The target is sex-regulated protein janus-B from Ixodes.

Target sequence: MSAASFESIPTVKLDNGRFKYILIKVHDKNDDSRTKLIVRGSAGAAYHSDIFDSESAKIEAIQGLELECLGGGRIIHNPDRKEIKVFGYSQGYGQADHSKTVEILKNFYPNYDSITFSNEGY

Starting antibody Fv, with heavy (H:) and light (L:) chains each numbered sequentially and target residues left unprefixed: VH: DVQLVESGGGLVQPGGSRKLSCAASGFTFSDYNMHWVRQAPEKGLEWVAYINKIRGSTYYADTVKGRFTISRDNPKNTLFLQMTSLRSEDTAMYYCARLSEYEYTDSYGLDVWGAGTTVTVSS VL: DIQLTQSPASLAVSLGQRVTISCRASESVTDMDDSYLQWYQQKPGQPPKLLIYANTNLHSGVPARFSGSGSGTDFSLNIHPVEEDDIAMYFCQQTDELPQTFGGGTKLEIK

Modelled complex:
Amino acid sequence: MSAASFESIPTVKLDNGRFKYILIKVHDKNDDSRTKLIVRGSAGAAYHSDIFDSESAKIEAIQGLELECLGGGRIIHNPDRKEIKVFGYSQGYGQADHSKTVEILKNFYPNYDSITFSNEGY
Amino acid sequence: DVQLVESGGGLVQPGGSRKLSCAASGFTFSDYNMHWVRQAPEKGLEWVAYINKIRGSTYYADTVKGRFTISRDNPKNTLFLQMTSLRSEDTAMYYCARLSEYEYTDSYGLDVWGAGTTVTVSS
Amino acid sequence: DIQLTQSPASLAVSLGQRVTISCRASESVTDMDDSYLQWYQQKPGQPPKLLIYANTNLHSGVPARFSGSGSGTDFSLNIHPVEEDDIAMYFCQQTDELPQTFGGGTKLEIK
């Protein structure tokens, strides 16, 4: 597998509005030093598992890659106000480390006014 | 025959420690998130902690955070609750419980419970 | 924390009557039409038993005379017709946010 295939995986895919999200570790089975955290949130997903299954189908089709869900929650993304709030948990996958999610999102949206998290609901 | 059996309860002095065990049988233990729930005498139910099946991530009620540790030994089909700095308000029946595996929902229930083990914190 | 307030605290009814037990949450536990609310039955000297998950779904083996309704902050467990086997405590539980919490319970007796 080429480095370009691993590098081309988008770090962030989020919708607008309020939706479920998961934090995913992408692992190269042939190179333990090649791992990547990605954030995925979808307003169309009824369940956290829907997001993981969809991403697994796409990314694990690339030979040598493996995904691990590191937990979930919810996001409120208001692009008009340049604001993101990360919170909640997934009963099935557990609570993601929202501080890592916020760190990733701040790098991806450097001109947002507020990107915050809460480990409590809302 | 799905079954959960708690053990390790008993009388303990304030400030003391106790480790509870929950032996699981009749199902693939490693496939399930597991919980501890307690019930003080003549009182309601209080969620204590859970441990995730996937990474073993742990979550605690504020009333026990920093004092209790949930853990699991999947090869031995056993759930644990290590309790330290015990207080009189920790006196309760302690239940282990299994989170159900329902398709097409993120809202699950605790579908299997043990009979419980009693911890009494008294001087 | 989301507080759950159950009412009434206790009641006694005749066999065959209809019972409604209320559970009110301090914050909404409904998100995108999914309600993160469960109901449990606990008979004396026994652990709780799951009756209903996600507000409206009967757990396997639970009789159809049990049903859940409501949304947002206001939920009800309905029992109709009430049978002698229903003498128990009933608890609601929310799982929308951590910490998970239970209602204070409702004791059902038969006259």
């Amino acid at each position: 597998m080429s480095a370009a295939s691993f590098e081309s995986i988008p770090t962030v895919k989020l919708d607008n509005g309020r939706f479920k999200y998961i934090l995913i570790k992408v692992h190269d089975k042939n190179d333990d030093s090649r791992t990547k955290l990605i954030v995925r949130g979808s307003a169309g997903a009824a369940y956290h598992s829907d997001i993981f299954d969809s991403e697994s189908a796409k990314i694990e089709a690339i030979q040598g890659l493996e995904l691990e869900c590191l937990g979930g929650g919810r996001i409120i993304h208001n692009p008009d106000r340049k604001e993101i709030k990360v919170f909640g948990y997934s009963q099935g996958y557990g609570q993601a480390d929202h501080s890592k999610t916020v760190e990733i999102l701040k790098n991806f949206y450097p001109n947002y006014d507020s990107i915050t998290f809460s480990n409590e609901g809302y | 025959d799905v079954q959960l059996v708690e053990s390790g309860g008993g009388l303990v002095q304030p400030g003391g420690s106790r480790k509870l065990s929950c032996a699981a049988s009749g199902f693939t233990f490693s496939d399930y998130n597991m919980h501890w729930v307690r019930q003080a005498p003549e009182k309601g139910l209080e969620w204590v902690a859970y441990i995730n099946k996937i990474r073993g991530s742990t979550y605690y009620a504020d009333t026990v955070k920093g004092r209790f540790t949930i853990s699991r030994d999947n090869p031995k089909n056993t759930l644990f609750l290590q309790m330290t700095s015990l207080r009189s308000e920790d006196t309760a029946m302690y239940y282990c419980a299994r989170l159900s595996e329902y398709e097409y929902t993120d809202s699950y229930g605790l579908d299997v419970w043990g009979a419980g083990t009693t911890v009494t914190v008294s001087s | 924390d989301i507080q759950l307030t159950q009412s009434p605290a206790s009641l006694a009814v005749s066999l065959g009557q209809r019972v409604t037990i209320s559970c009110r949450a301090s914050e909404s536990v409904t998100d995108m039409d999914d309600s993160y609310l469960q109901w449990y039955q606990q008979k004396p000297g026994q652990p709780p038993k799951l009756l209903i998950y996600a507000n409206t779904n009967l757990h396997s083996g639970v009789p159809a005379r049990f049903s859940g309704s409501g949304s947002g902050t206001d939920f009800s467990l309905n029992i109709h017709p009430v049978e002698e086997d229903d003498i128990a405590m009933y608890f609601c539980q929310q799982t929308d946010e951590l910490p998970q919490t239970f209602g204070g319970g409702t004791k059902l007796e038969i006259k």

All structures and binding effects described here are computed, not measured in a laboratory.

## Mutant 1: CDR-H2 and CDR-L3

Q: In the reference, initially the starting design, H:Tyr50 grazes the Tyr89–Gln95 loop and H:Arg55 rests on Leu70. H:Tyr59 lies against Gly94 and Gln95, hydrogen bonding to the latter's backbone, and L:Leu98 meets Tyr89. What does H:Tyr50→Phe/H:Arg55→His/H:Tyr59→Phe/L:Leu98→Gly do?

A: Predicted binding is reduced, and the antibody cannot be placed reliably. Losing the hydroxyls or the leucine side chain may matter, but these effects cannot be separated.

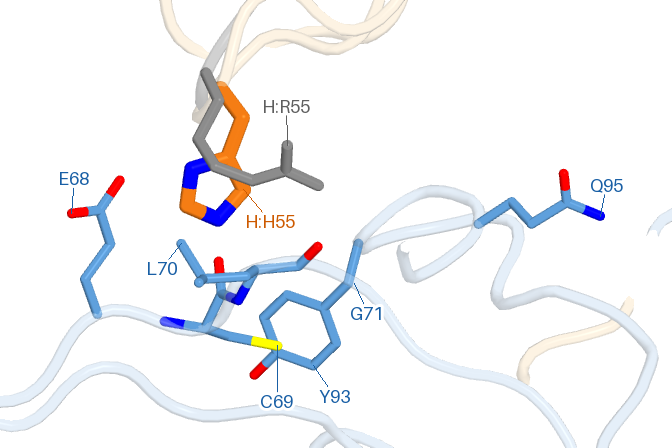
H:Arg55→His overlaid on the reference pose near Leu70 and Tyr93, with the old side chain gray, the new one orange and the target blue. Here and below, any dashes link polar atoms that lie close in one sampled model; the discussion ignores those that don't recur across predictions.

## Mutant 2: CDR-H2 and CDR-H3

Q: H:Tyr59 contacts Gly94 and Gln95, H:Tyr104 packs and hydrogen bonds with Tyr47, and H:Thr105 brushes it. H:Asp106 forms a salt bridge with Lys20 and hydrogen bonds to His48 and Gln91. How does H:Tyr59→Arg/H:Tyr104→Asp/H:Thr105→Tyr/H:Asp106→Glu fare?

A: It reduces predicted binding and leaves the pose uncertain. Glutamate keeps the charge but may overreach aspartate's partners, though any of the mutations could contribute.

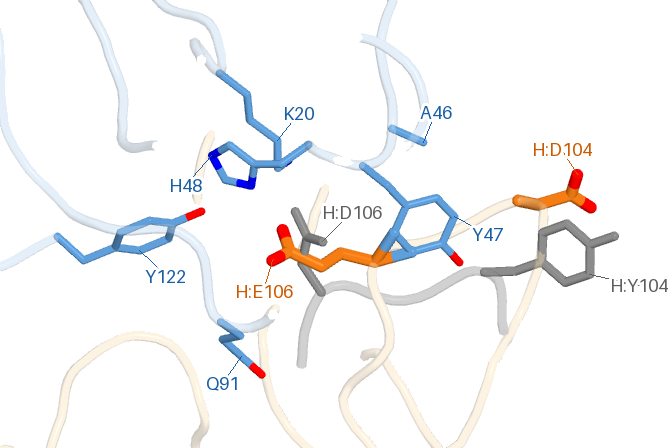
H:Asp106→Glu/H:Tyr104→Asp beside Lys20, Tyr47 and His48.

## Mutant 3: L:Asp34

Q: In CDR-L1, L:Asp34 makes a salt bridge with Lys20. What follows from L:Asp34→Gly?

A: Predicted binding is reduced, with no dependable pose. Glycine removes a charge and may loosen the loop, and either could be responsible.

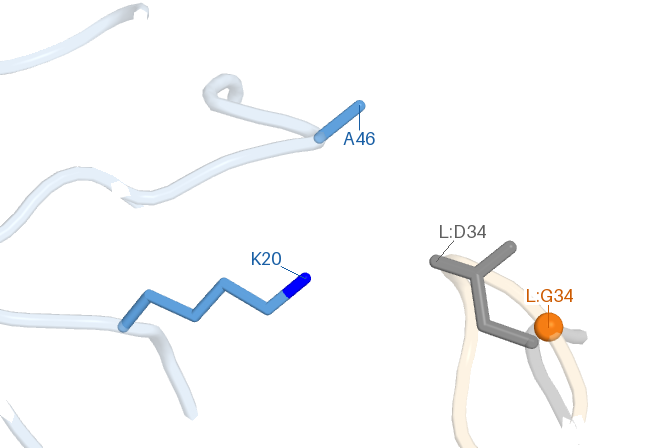
L:Asp34→Gly overlaid on the reference pose near Lys20 and Ala46.

## Mutant 4: L:Leu98

Q: L:Leu98 in CDR-L3 sits against Tyr89. What is the effect of L:Leu98→Ala?

A: Predicted binding is reduced, and no clear pose emerges. Alanine is probably too short to cover the ring, as glycine would be in mutant 1.

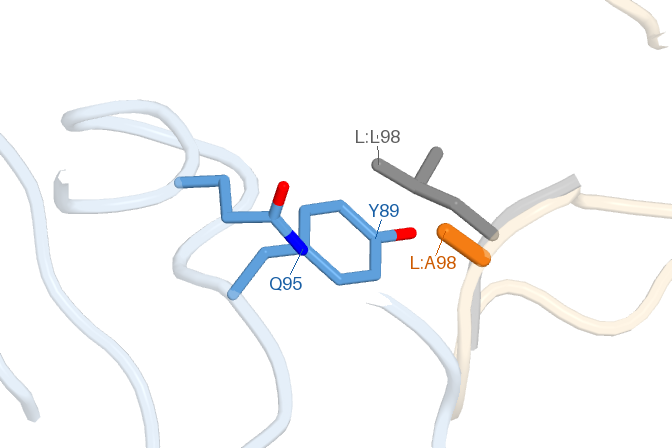
L:Leu98→Ala overlaid on the reference pose near Tyr89 and Gln95.

## Mutant 5: CDR-H1 and CDR-L3

Q: H:Asn33 hydrogen bonds to the backbone of Gln91 and Gly92. L:Thr95 bonds to Gln91 and, through its own backbone, to Tyr89. What about H:Asn33→Ser/L:Thr95→Asn?

A: The pair reduces predicted binding, and the placement becomes doubtful. Both replacements are polar, but hydrogen bonds also need the right reach, which either may lack.

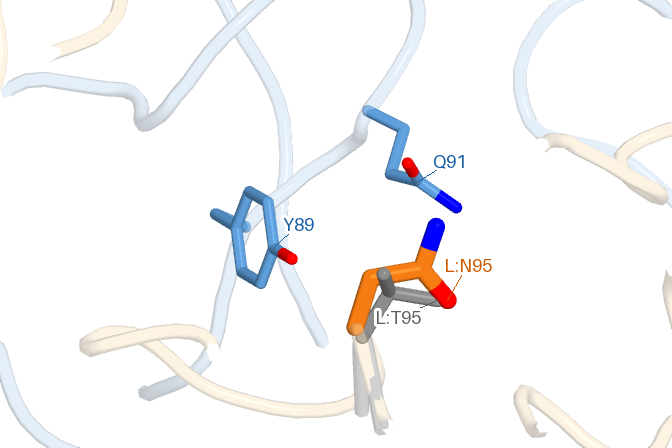
L:Thr95→Asn overlaid on the reference pose near Tyr89 and Gln91.

## Mutant 6: H:Leu99

Q: H:Leu99 in CDR-H3 packs against Gln91. How does H:Leu99→Met compare?

A: Predicted binding is reduced, without a trustworthy pose. Both residues are hydrophobic, so leucine's branched shape may be what suits this spot.

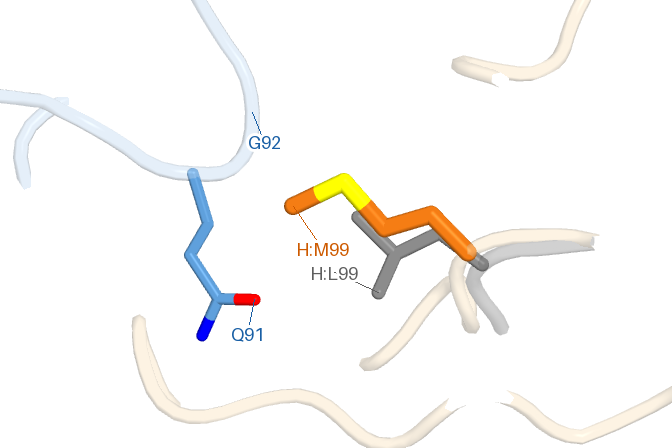
H:Leu99→Met overlaid on the reference pose near Gln91 and Gly92.

## Mutant 7: L:Tyr36

Q: L:Tyr36 in CDR-L1 makes slight contact with Lys20 and Gln91. What happens with L:Tyr36→Arg?

A: The model finds no settled pose, and predicted binding is reduced. Arginine brings positive charge near Lys20 and Arg74, so repulsion is plausible.

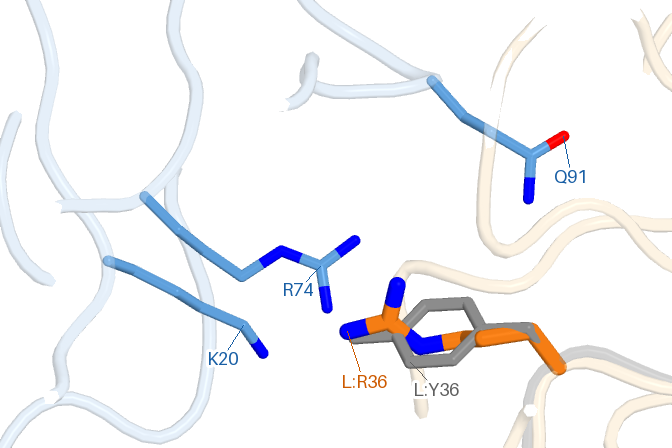
L:Tyr36→Arg overlaid on the reference pose near Lys20, Arg74 and Gln91.

## Mutant 8: Heavy-chain loops and CDR-L1

Q: H:Asn33 bonds to Gln91 and Gly92, H:Arg55 touches Leu70, H:Tyr104 engages Tyr47, and L:Asp34 pairs with Lys20. What comes of H:Asn33→Asp/H:Arg55→Glu/H:Tyr104→Phe/L:Asp34→Asn?

A: Predicted binding is reduced and the pose is unresolved. Among several possible causes, aspartate cannot donate hydrogen bonds to backbone carbonyls as asparagine can.

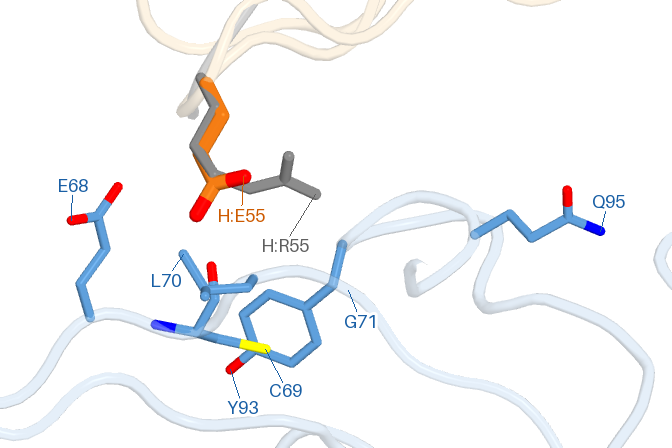
H:Arg55→Glu overlaid on the reference pose near Glu68, Leu70 and Tyr93.

## Mutant 9: H:Ser107

Q: H:Ser107 in CDR-H3 only grazes Gln91. What does H:Ser107→Leu do?

A: Predicted binding is greatly improved, and this becomes the reference. The leucine packs against Tyr47, probably giving the ring a nonpolar partner that serine could not supply. H:Thr105 also settles on Tyr47 and H:Tyr108 on Gly92, while H:Tyr104 loses its backbone bond to Tyr47. L:Asp31 replaces L:Asp34 in a salt bridge with Lys20, so that particular pairing is dispensable here.

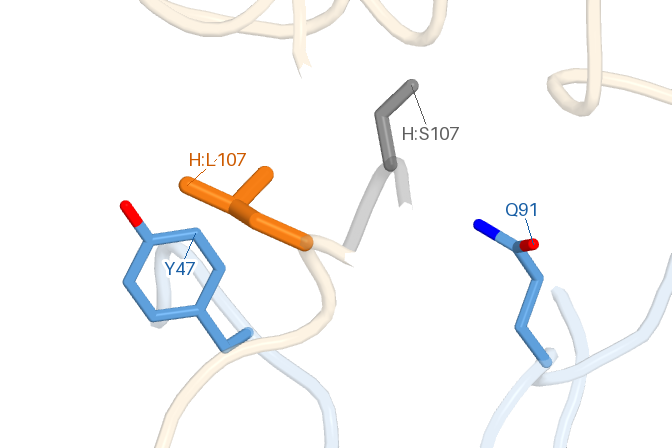
H:Ser107→Leu beside Tyr47 and Gln91.

## Mutant 10: CDR-H2 and H:Tyr104

Q: H:Arg55 rests on Leu70, H:Ser57 has no steady partner, H:Tyr59 contacts Gly94 and Gln95, and H:Tyr104 now skims Tyr47, Ser49 and Asp50. How does H:Arg55→Asn/H:Ser57→Asn/H:Tyr59→Met/H:Tyr104→His fare?

A: It improves predicted binding by a large margin, and all four mutations join the reference. H:Asn55 hydrogen bonds to the backbone of Cys69 and Tyr93, and H:Asn57 to that of Leu70, Tyr93 and Gln95. H:Met59 packs on Tyr89 and Gln95, and the backbone of H:His104 bonds to Ser49.

H:Tyr50 trades Tyr89 for backbone bonds to Gln91 and Gly94, while H:Ile54 leaves Tyr93. Amides, which both donate and accept hydrogen bonds, likely suit this exposed backbone, but no single mutation can be credited.

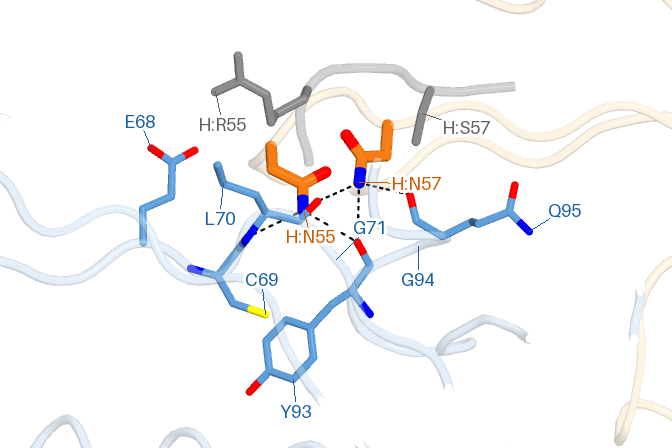
H:Arg55→Asn/H:Ser57→Asn beside Cys69, Leu70, Tyr93 and Gln95.

## Mutant 11: H:Leu107

Q: H:Leu107 in CDR-H3 lies against Tyr47. What is the effect of H:Leu107→Trp?

A: Predicted binding is sharply reduced. Tryptophan holds no steady contact with the target. With serine apparently too small or polar and tryptophan probably too bulky, a medium hydrophobic side chain seems to fit best.

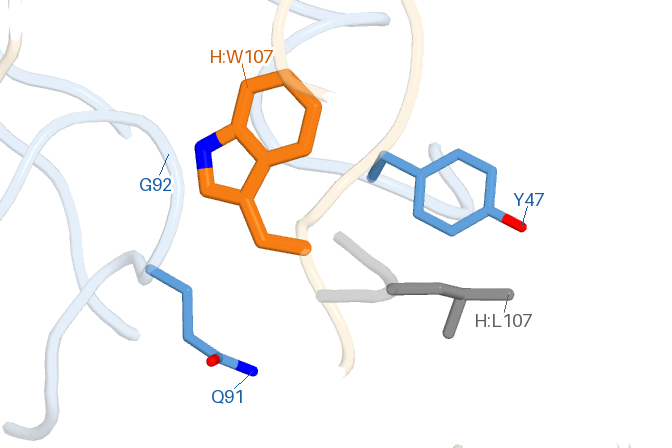
H:Leu107→Trp with Tyr47, Gln91 and Gly92.

## Mutant 12: CDR-H1, CDR-H3 and CDR-L1

Q: H:Asn33 bonds to Gln91 and Gly92, H:Leu99 packs on Gln91, and the H:His104 backbone bonds to Ser49. L:Asp31 forms salt bridges with Arg18 and Arg74. What follows from H:Asn33→Glu/H:Leu99→His/H:His104→Asp/L:Asp31→Gln?

A: Predicted binding is greatly reduced, and no reliable complex emerges. Neutral glutamine cannot make salt bridges, and the fit around Gln91 may also suffer.

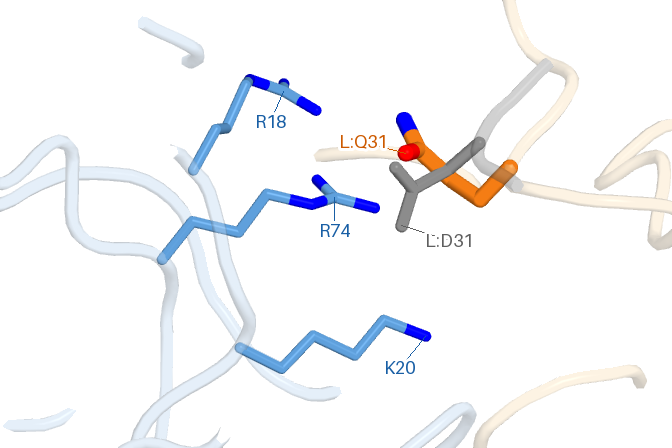
L:Asp31→Gln overlaid on the reference pose near Arg18, Lys20 and Arg74.

## Mutant 13: CDR-L1 and CDR-L3

Q: L:Asp33 has no lasting target contact, and L:Glu97 touches Gly121. What happens with L:Asp33→Gly/L:Glu97→Leu?

A: Predicted binding is improved, and both mutations are carried into the reference. L:Leu97 packs on Phe87 as well as Gly121, and L:Asp31 gains packing against Arg74. Leucine plausibly suits the aromatic ring better than a carboxylate does. L:Gly33 stays clear of the target but could contribute through loop shape.

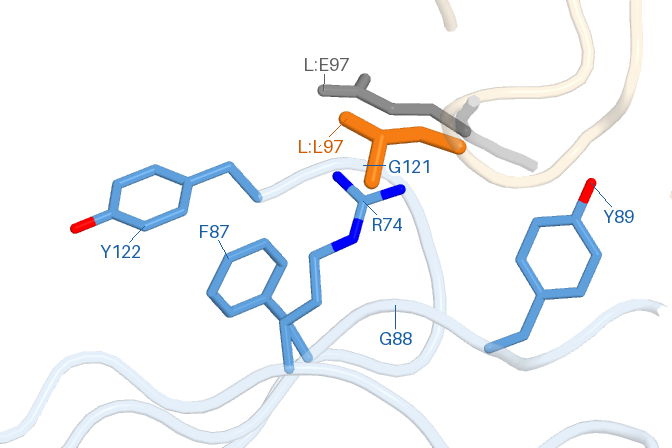
L:Glu97→Leu beside Phe87 and Gly121.

## Mutant 14: CDR-H1, CDR-H2 and CDR-L3

Q: H:Asn33 bonds to the backbone of Gln91 and Gly92, H:Asn52 to that of Gly92, and H:Asn55 to that of Cys69 and Tyr93. L:Gln100 bonds to Tyr89. What does H:Asn33→Met/H:Asn52→Leu/H:Asn55→Arg/L:Gln100→Arg do?

A: Predicted binding is heavily reduced, and the pose is indeterminate. Every mutation removes a hydrogen-bonding amide, which probably leaves polar groups on the target without well-placed partners.

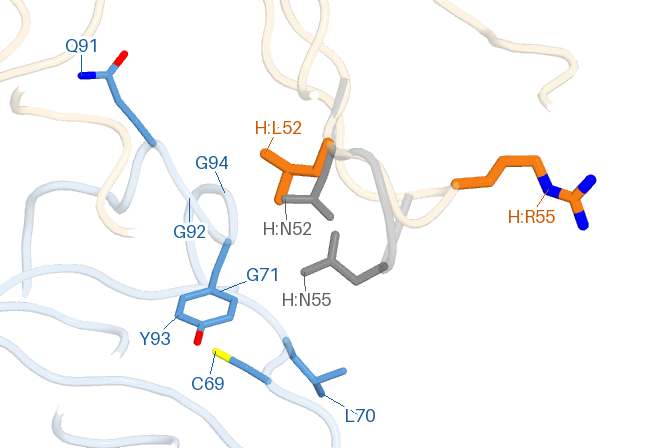
H:Asn52→Leu/H:Asn55→Arg overlaid on the reference pose near Cys69, Gly92 and Tyr93.

## Mutant 15: H:Asn57 and L:Asp31

Q: H:Asn57 in CDR-H2 bonds to the backbone of Leu70 and Gln95, and L:Asp31 in CDR-L1 pairs with Arg18 and Arg74. How does H:Asn57→Trp/L:Asp31→Phe compare?

A: Predicted binding is much reduced. H:Trp57 merely brushes Leu70, while L:Phe31 packs on Phe19, Lys20 and Arg74. H:Asn55 loses its bonds to the target backbone and H:Tyr50 its packing on Gln91, although H:His104 regains a bond to Ser49. The new packing apparently cannot repay the lost polar contacts.

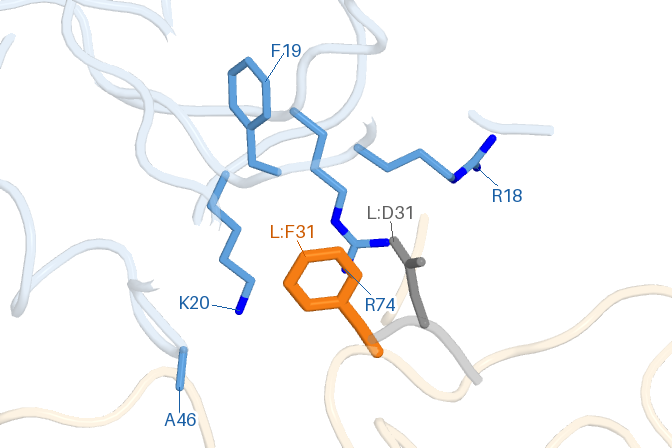
L:Asp31→Phe beside Arg18, Phe19, Lys20 and Arg74.

## Mutant 16: H:Asn33 and H:Asp106

Q: H:Asn33 in CDR-H1 bonds to Gln91 and Gly92. H:Asp106 in CDR-H3 pairs with Lys20, packs on Tyr47 and hydrogen bonds to His48. What comes of H:Asn33→Asp/H:Asp106→Phe?

A: The pose cannot be pinned down, and predicted binding is steeply reduced. Phenylalanine offers neither charge nor side-chain hydrogen bonds, and aspartate lacks asparagine's donor group, so either could be responsible.

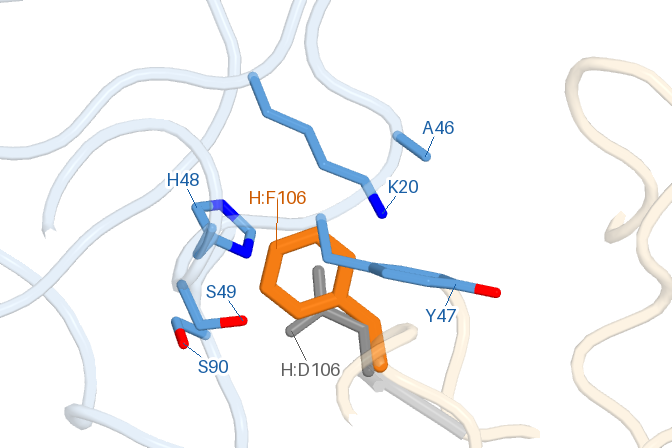
H:Asp106→Phe overlaid on the reference pose near Lys20, Tyr47 and His48.

## The resulting design

The best design is mutant 13, which carries H:Arg55→Asn/H:Ser57→Asn/H:Tyr59→Met/H:Tyr104→His/H:Ser107→Leu/L:Asp33→Gly/L:Glu97→Leu. Its predicted binding is greatly improved over the start, and its interface is modelled with confidence.

Final sequence: VH: DVQLVESGGGLVQPGGSRKLSCAASGFTFSDYNMHWVRQAPEKGLEWVAYINKINGNTMYADTVKGRFTISRDNPKNTLFLQMTSLRSEDTAMYYCARLSEYEHTDLYGLDVWGAGTTVTVSS VL: DIQLTQSPASLAVSLGQRVTISCRASESVTDMGDSYLQWYQQKPGQPPKLLIYANTNLHSGVPARFSGSGSGTDFSLNIHPVEEDDIAMYFCQQTDLLPQTFGGGTKLEIK

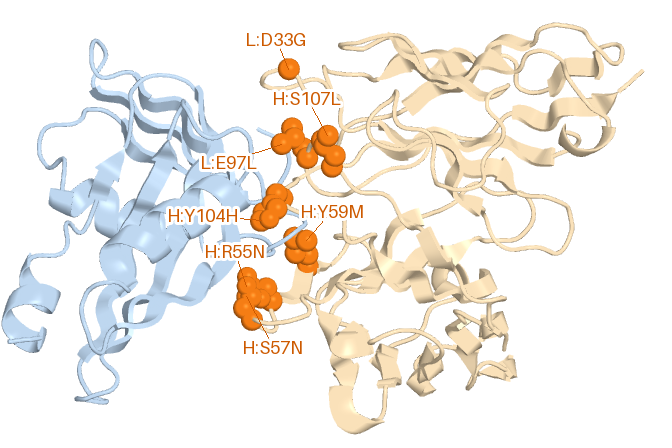
The final complex, with the target pale blue, the binder pale orange and side chains that differ from the start as orange spheres.

## What the target wants

Along the Tyr89–Gln95 loop and neighboring Cys69 and Leu70, the predictions favor hydrogen-bonding side chains of the right length. These are H:Asn33, H:Asn52, H:Asn55, H:Asn57 and H:Tyr50 for the target backbone, with L:Thr95 at Gln91 and L:Gln100 at Tyr89. The basic patch favors acids: H:Asp106 at Lys20, L:Asp31 at Arg18 and Arg74, and L:Asp96 at Arg74. Most of these roles are inferred from contacts or combined mutations.

Medium hydrophobic side chains suit the aromatic rings, with L:Leu98 and H:Met59 on Tyr89 and L:Leu97 on Phe87, while H:Leu99 and H:Tyr108 cover Gln91. H:Leu107 gives the clearest single-mutation gain, although its contact with Tyr47 is not prominent in the final model, where H:Thr105 and H:Asp106 pack on that ring.

The predictions argue against tryptophan at H:107, methionine at H:99, alanine at L:98, glycine at L:34, arginine at L:36, and combinations that strip out the interface's amides or acids. H:Asp62 and L:Asp1 in the framework remain close to the like-charged Glu120, and whether changing them would help is untested.